The target is adrenodoxin-like protein.

Target sequence: MPSVTFILPDGSKKSYEAAEGETLLNLAHRNDPDLLEGACEGSLACSTCHVIVDPKFYDAVEMYNPISDEENDMLDLAFGLTETSRLGCQIKITKDIDGLCLTIPRGTRNISLDKQGND

Starting minibinder sequence: QDYIEYYKKYYKYLLENPGDKEYYRKFRVEHKKLVEENPGDKEVQKLQEYYLKHRKKLREKIKEKLKQQ

Predicted complex (target, then binder):
């Protein structure tokens, strides 16, 4: 079973074994509901499952889970965006990314939505 | 300096280099930093409005160019 390690905002680490093809959001919710909020339950209507993928895994994660335009739009609303940021509901965990390491960012908020003109 | 002219150069670069996802991600992060570090700055607010308005047009044009490859 592929393993995943979460680095929490306080610096502590939690590791779990995922079922093949399980989303990162589902893995987090079934093991520790406080890891990721995921307010829209994977519908790409929020950025509350924002994670920072370890750079050494980013290309593999994207190869097997190509980022969509809808995910990019939601990431533009995430506070603290990095070059390796993804939404956890959009990452399916497989053997190809076994050992995946990611950081849970401290606090997430939308940048003002009154400037977007479409939601 | 005219920030919008700088962003137009970014837009042009990506249309000329539609597969350069790394450049897109780097620019996006720099833009987000500028917005997050300058809450209430009206020039930065205008830049955010420009960015959000044009990102969809840019993506559609990039898709067109990649289909022709």
């Amino acid at each position: 079973m592929p393993s995943v390690t979460f680095i929490l905002p306080d610096g502590s680490k939690k590791s779990y074994e995922a079922a093949e093809g399980e989303t990162l959001l589902n893995l987090a919710h079934r093991n520790d509901p406080d890891l990721l909020e995921g307010a829209c339950e994977g519908s790409l209507a929020c950025s509350t499952c924002h994670v920072i993928v370890d750079p050494k895994f980013y290309d593999a994660v994207e190869m097997y889970n190509p980022i969509s335009d809808e995910e990019n739009d939601m990431l533009d609303l995430a506070f603290g965006l990095t070059e390796t940021s993804r939404l956890g509901c959009q990452i399916k965990i497989t053997k190809d990314i076994d050992g995946l390491c990611l950081t849970i960012p401290r606090g997430t908020r939308n940048i003002s939505l009154d400037k977007q003109g479409n939601d | 300096q005219d920030y919008i002219e700088y962003y137009k150069k970014y837009y042009k670069y990506l249309l000329e280099n539609p597969g350069d996802k790394e450049y897109y991600r780097k620019f996006r992060v720099e833009h987000k930093k500028l917005v997050e570090e300058n809450p209430g700055d009206k020039e930065v607010q205008k830049l955010q409005e420009y960015y959000l308005k044009h990102r969809k047009k840019l993506r559609e044009k990039i898709k067109e160019k990649l289909k022709q490859q």

All structures and binding changes described here come from a computational model that assesses predicted interfaces, and none is measured.

## Design 1

Taken together, the binder mutations Tyr24→Ala, Lys26→Arg, Glu49→Arg and Lys63→Arg appear to disfavor predicted binding, so the starting design remains the reference. In that design, Lys26 rests against target Glu83 and Lys63 forms a salt bridge with target Asp69, while positions 24 and 49 make no steady contact. Both lysine replacements preserve charge, and without a reliable pose for the variant, the loss remains unexplained.

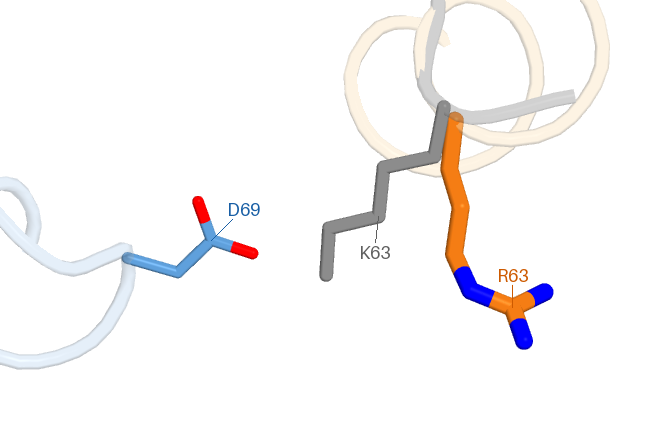
Lys63→Arg near target Asp69, overlaid on the reference pose, with the old side chain gray, the new one orange and target residues blue. The close-ups each come from a single predicted structure, whose polar contacts are dashed; the discussion ignores those that don't recur across predictions.

## Design 2

The variant carrying Arg28→Gln and Gln48→Arg is modelled as a stronger binder and becomes the reference. On the binder's second helix, Gln28 replaces a salt bridge to target Asp76 with a hydrogen bond, while still touching target Leu81 and bonding to the backbone of target Asn72. On the third helix, position 48 previously had no steady partner, and its arginine now hydrogen-bonds to the Asp76 backbone.

Binder Arg25 also leaves target Tyr58 and gains hydrogen bonds to target Asn72 and the backbone of Thr82 and Ser85. This richer network may explain the gain, though neither mutation can be credited alone.

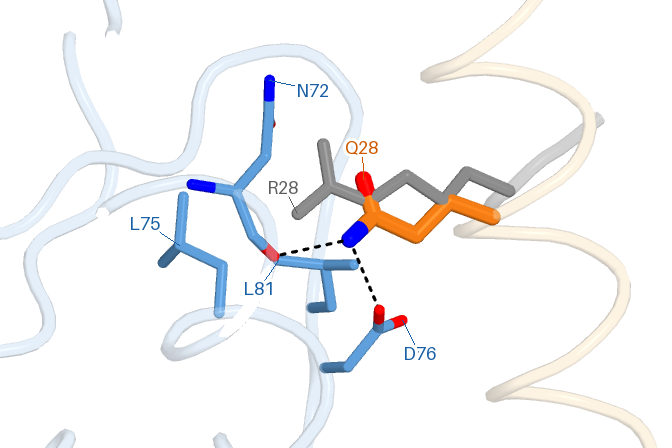
Arg28→Gln beside target Asn72, Leu75, Asp76 and Leu81.

## Design 3

The predicted affinity conferred by Lys32→Leu and Arg59→Tyr trails that of the reference. Binder Lys32 donates hydrogen bonds to the backbone of target Asp76 and Ala78, which a leucine side chain cannot do. Binder Arg59 forms a salt bridge with target Asp73, which neutral tyrosine cannot replace. Either loss could matter, and the new arrangement is uncertain.

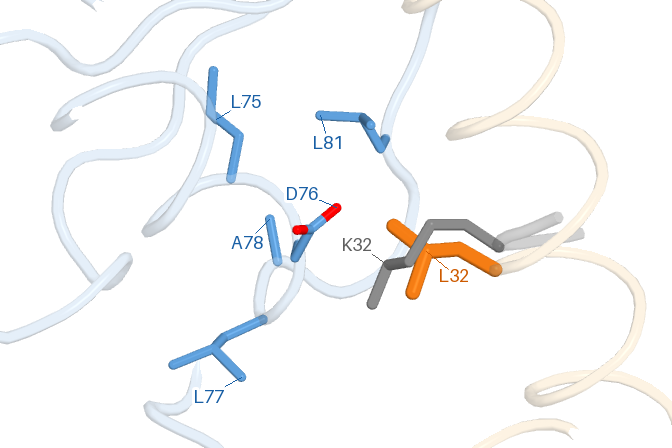
Lys32→Leu near target Asp76, Ala78 and Leu81.

## Design 4

In the model, Lys32→Phe and Arg59→Phe render the binder much less sticky toward the target. No dependable pose emerges, but the chemistry echoes design 3: both positions lose their charge and hydrogen-bond donors. Nonpolar rings seem poor partners for the target's backbone carbonyls and acidic side chains here.

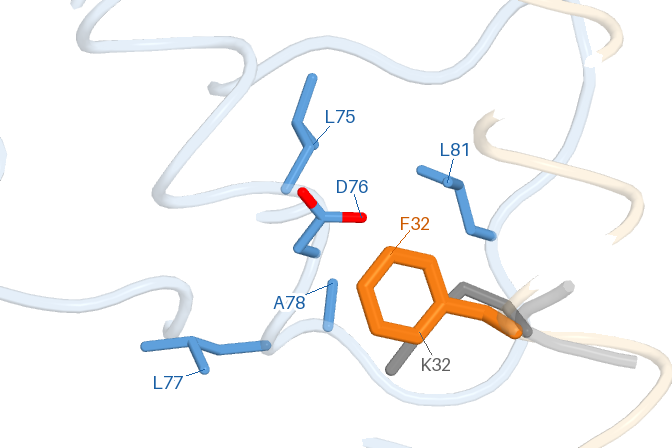
Lys32→Phe near target Asp76, Ala78 and Leu81, overlaid on the reference pose.

## Design 5

The variant combining Glu36→Gly, Arg48→Glu, Tyr51→His and Arg59→Met is expected to bind far more weakly than the reference. Its placement is unresolved. Glycine removes the side chain lying against target Phe79, and methionine cannot form a salt bridge with target Asp73. Near target Asp76, glutamate introduces a like charge, and histidine may be too short to keep the tyrosine's hydrogen bond.

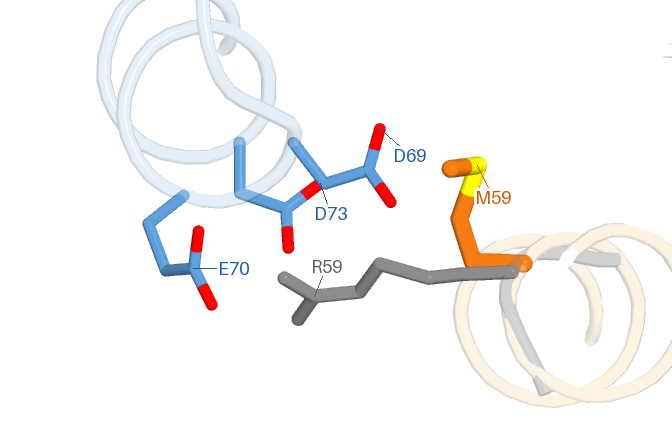
Arg59→Met near target Asp69, Glu70 and Asp73, overlaid on the reference pose.

## Design 6

As a pair, Glu36→Asp and Lys63→Leu appear to disfavor predicted binding strongly. In the reference, binder Lys63 only grazes target Asp69, whereas binder Glu36 meets target Phe79 and hydrogen-bonds to the Gly80 backbone. The shorter aspartate may not reach this loop, although the leucine also removes a positive charge and the model settles on no pose.

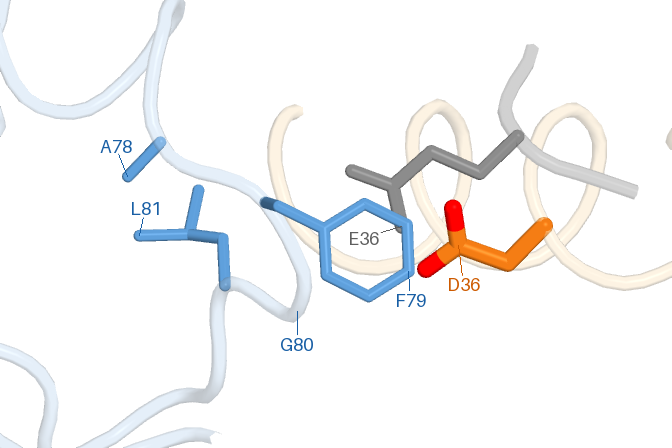
Glu36→Asp near target Phe79 and Gly80.

## Design 7

With Arg25→Thr, Gln28→Ile, Val29→Asn and Tyr51→Arg, the modelled binder is much weaker. Threonine is probably too short for Arg25's hydrogen-bond network, and isoleucine cannot make Gln28's bonds to target Asn72 and Asp76. Asparagine makes position 29 polar where valine nestles against target Leu81, Thr82 and Glu83. Arginine at 51 could in principle pair with target Asp76, but no trustworthy structure shows whether it does.

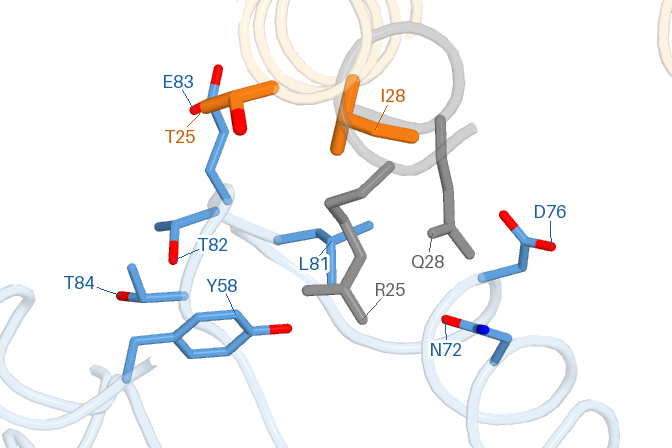
Arg25→Thr and Gln28→Ile near target Asn72, Asp76 and Glu83, overlaid on the reference pose.

## Design 8

The predicted affinity with Gln28→Arg and Arg59→Tyr falls far below that of the reference, and the pose is uncertain. Binder position 28 regains its starting residue, but now shares target Asp76 with Arg48, which may crowd the site with positive charge. Tyrosine again removes the salt bridge to target Asp73, as in design 3.

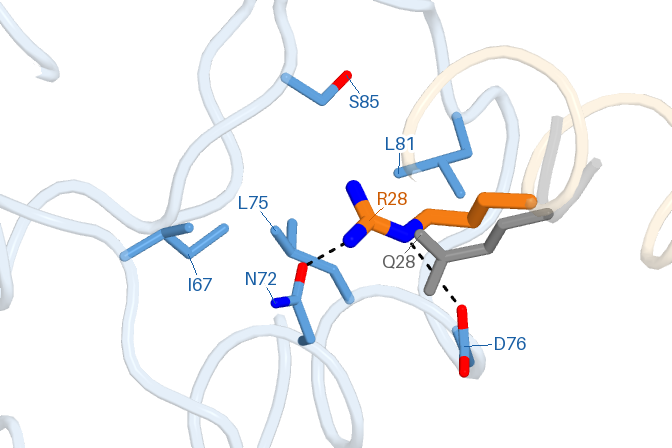
Gln28→Arg near target Asn72, Asp76 and Leu81.

## Design 9

Arg25→Ala, Lys32→Ala, Glu36→Ala and Tyr51→Trp leave the binder far less sticky in the model. The alanines remove side chains that hydrogen-bond to the target backbone between Asp76 and Ser85, and tryptophan lacks the hydroxyl that tyrosine offers target Asp76. These combined losses plausibly explain why no clear binding mode remains.

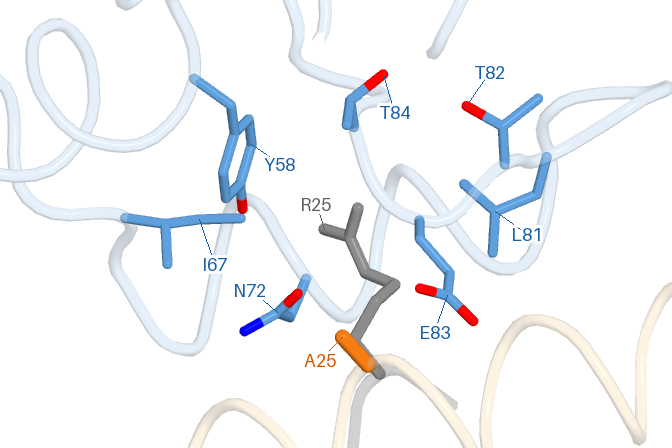
Arg25→Ala near target Asn72, Thr82 and Glu83, overlaid on the reference pose.

## Design 10

The Lys32→Arg and Arg48→Lys variant is expected to bind much more weakly than the reference. Both original residues hydrogen-bond to the backbone of target Asp76, and both replacements retain their charge. Reach and donor geometry may therefore matter beyond charge, although the variant cannot be placed well enough to confirm this.

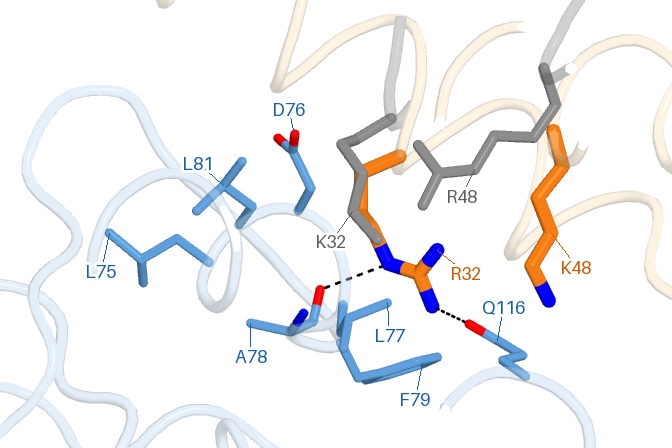
Lys32→Arg and Arg48→Lys near target Asp76, Ala78 and Phe79.

## Design 11

Collectively, Arg25→Ser, Gln28→Tyr, Glu36→Asp and Arg55→Asn appear to disfavor predicted binding strongly. Serine and aspartate shorten side chains that reach the target's loop, tyrosine adds bulk beside target Asn72 and Leu81, and asparagine gives up salt bridges to target Asp73 and Asp76. The unresolved complex does not separate these effects.

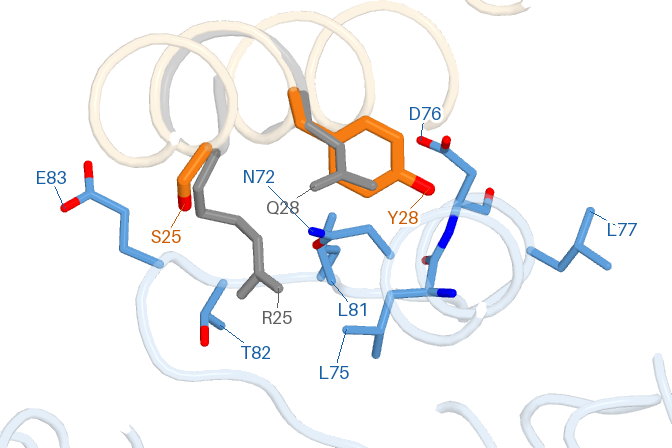
Arg25→Ser and Gln28→Tyr near target Asn72, Asp76 and Glu83, overlaid on the reference pose.

## Design 12

The variant bearing Gln28→Lys, Val29→Gln, Glu36→Leu and Arg59→Asn is modelled as a far weaker binder, with no convincing pose. Lysine replaces the neutral amide at target Asp76, and glutamine is longer and more polar than the valine against target Leu81. Leucine might suit target Phe79, but its side chain cannot bond to the Gly80 backbone, and asparagine forfeits the salt bridge to target Asp73.

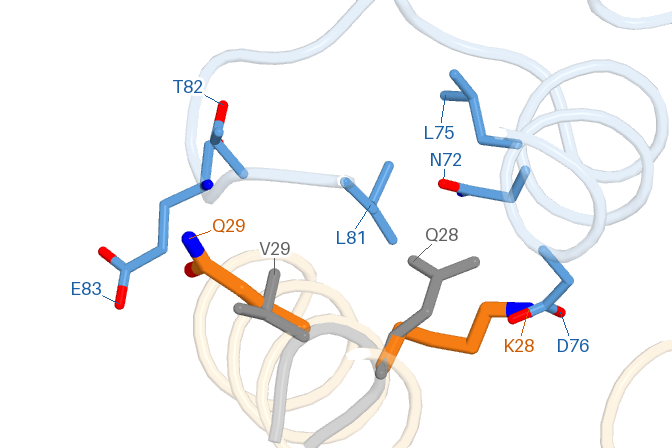
Gln28→Lys and Val29→Gln near target Asp76, Leu81 and Glu83, overlaid on the reference pose.

## Design 13

The predicted affinity conferred by Glu22→Lys, Tyr24→Ala, Lys32→His and Arg55→Ile far exceeds that of the reference, and this design takes its place. Binder His32 keeps the backbone hydrogen bonds to target Asp76 and Ala78, adds one to Leu75, and gains contact with Ile111. A compact polar ring may fit here better than the nonpolar or longer replacements tried earlier.

Binder Ile55 only brushes target Asp76, giving up the arginine's salt bridges. However, binder Arg59 now pairs with Asp76 and touches target Asn72, while binder Lys56 settles against target Asp73. Neither Lys22 nor Ala24 makes steady contact, though Lys22 may complement the acidic target at a distance. No single mutation is isolated as the cause.

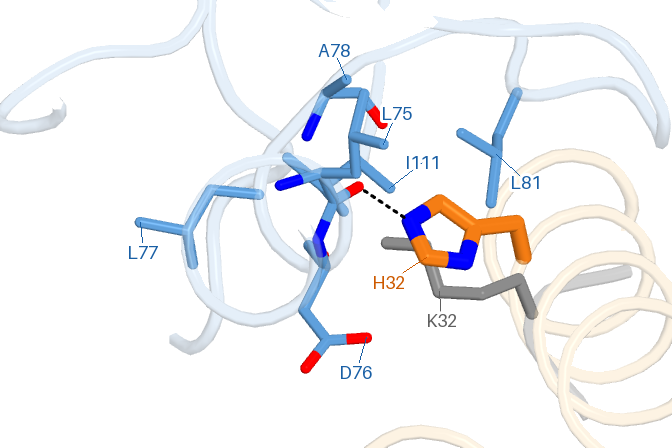
Lys32→His among target Leu75, Asp76, Ala78, Leu81 and Ile111.

## Design 14

According to the model, Arg25→Tyr and Ile55→Arg make the binder much less sticky than the new reference. Tyrosine cannot reproduce the arginine's spread of hydrogen bonds to target Asn72 and the backbone of Thr82, Glu83 and Ser85. The restored Arg55 might also compete with binder Arg59 for target Asp76, but the pose is too uncertain to tell.

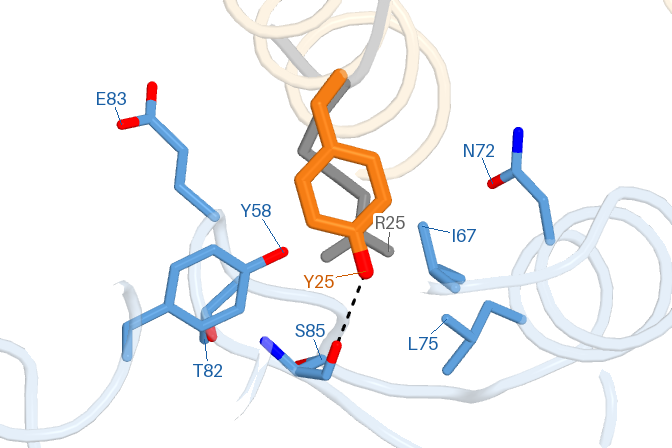
Arg25→Tyr near target Asn72, Thr82, Glu83 and Ser85.

## Design 15

The Tyr51→Glu and Ile55→Val variant is expected to bind far more weakly than the reference. Binder Tyr51 lies against target Asp76 and hydrogen-bonds to it, so glutamate substitutes a like charge for a donor. Repulsion seems a likelier cause than trimming the marginal contact at position 55, although no reliable structure supports either reading.

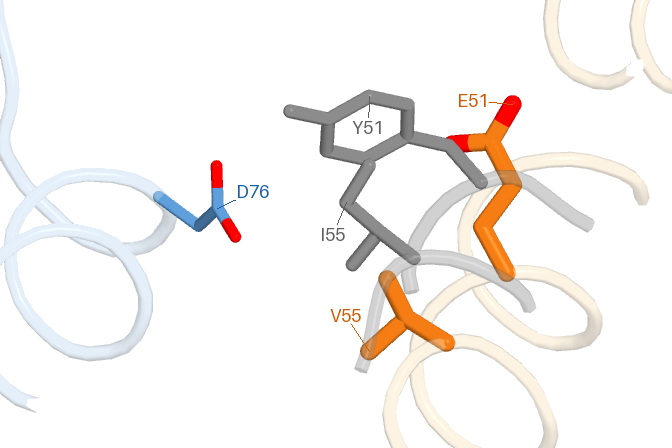
Tyr51→Glu and Ile55→Val near target Asp76, overlaid on the reference pose.

## Design 16

Together, Tyr11→Arg and Glu49→Arg appear to favor predicted binding, and both pass into the reference. Neither binder position, on the first and third helices respectively, touches the target steadily before or after. Contacts therefore do not explain the gain, which may reflect longer-range attraction to an acidic surface. Glu49→Arg, like Tyr24→Ala, also featured in design 1, showing that a mutation should not be judged by one combination.

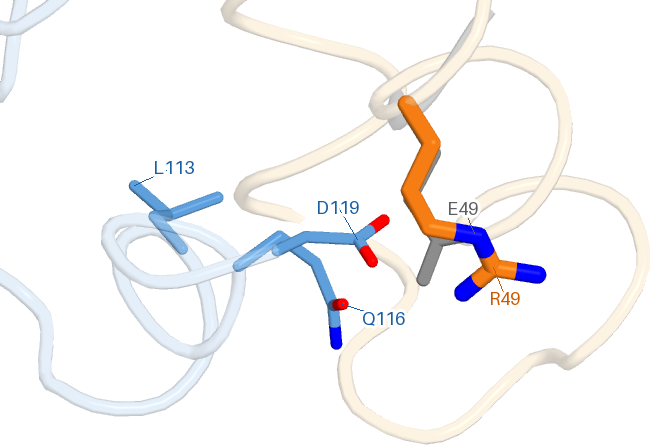
Glu49→Arg with target Leu113, Gln116 and Asp119.

## Design 17

With Arg25→Tyr and Arg59→Ser, the modelled binder is much weaker, and the reference stands. Position 25 again loses the group that bonds to the target backbone, while serine is too short and uncharged to bridge target Asp73 and Asp76. Losing both anchors may be why the model finds no definite pose.

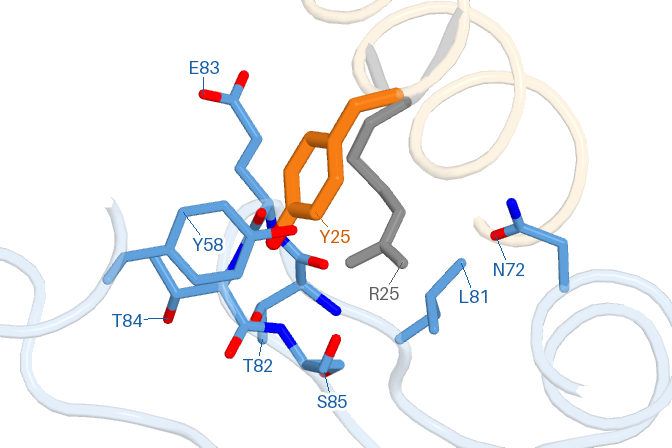
Arg25→Tyr near target Asn72, Thr82, Glu83 and Ser85, overlaid on the reference pose.

## What the predictions favor

Design 16 is the best overall, accumulating the mutations of designs 2, 13 and 16. Its interface is confidently modelled, and its predicted binding is far stronger than that of the starting design.

Final sequence: QDYIEYYKKYRKYLLENPGDKKYARKFQVEHHKLVEENPGDKEVQKLRRYYLKHIKKLREKIKEKLKQQ

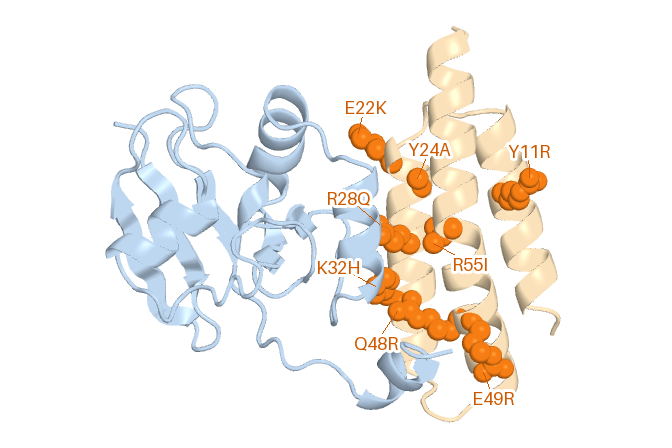
The final complex, with the target pale blue, the binder pale orange and side chains that differ from the start as orange spheres.

The predictions favor a positively charged binder that offers well-placed hydrogen-bond donors to the target's acidic helix and adjoining loop. Target Asp76 is the hub, engaged through its side chain or backbone by binder Gln28, His32, Arg48, Tyr51 and Arg59. These positions appear to suit a neutral amide at 28, a polar ring at 32, a hydroxyl-bearing aromatic at 51, and arginines at 48 and 59, the latter also pairing with target Asp73.

Along the target's loop, the model favors arginine at binder position 25 for backbone hydrogen bonds, a small nonpolar residue at 29 against Leu81, and the reach of glutamate at 36 beside Phe79 and Gly80. Binder Lys21 adds a salt bridge to target Glu62, and Lys56 rests against target Asp73.

The predictions discourage acidic residues facing target Asp76, nonpolar replacements at binder position 32, shortening at 36, and loss of arginine at 25 or 59. Positive charge is not enough in itself, since the improved designs give up basic residues at 28, 32 and 55. Because every design changes several residues, each of these preferences remains an inference from combinations.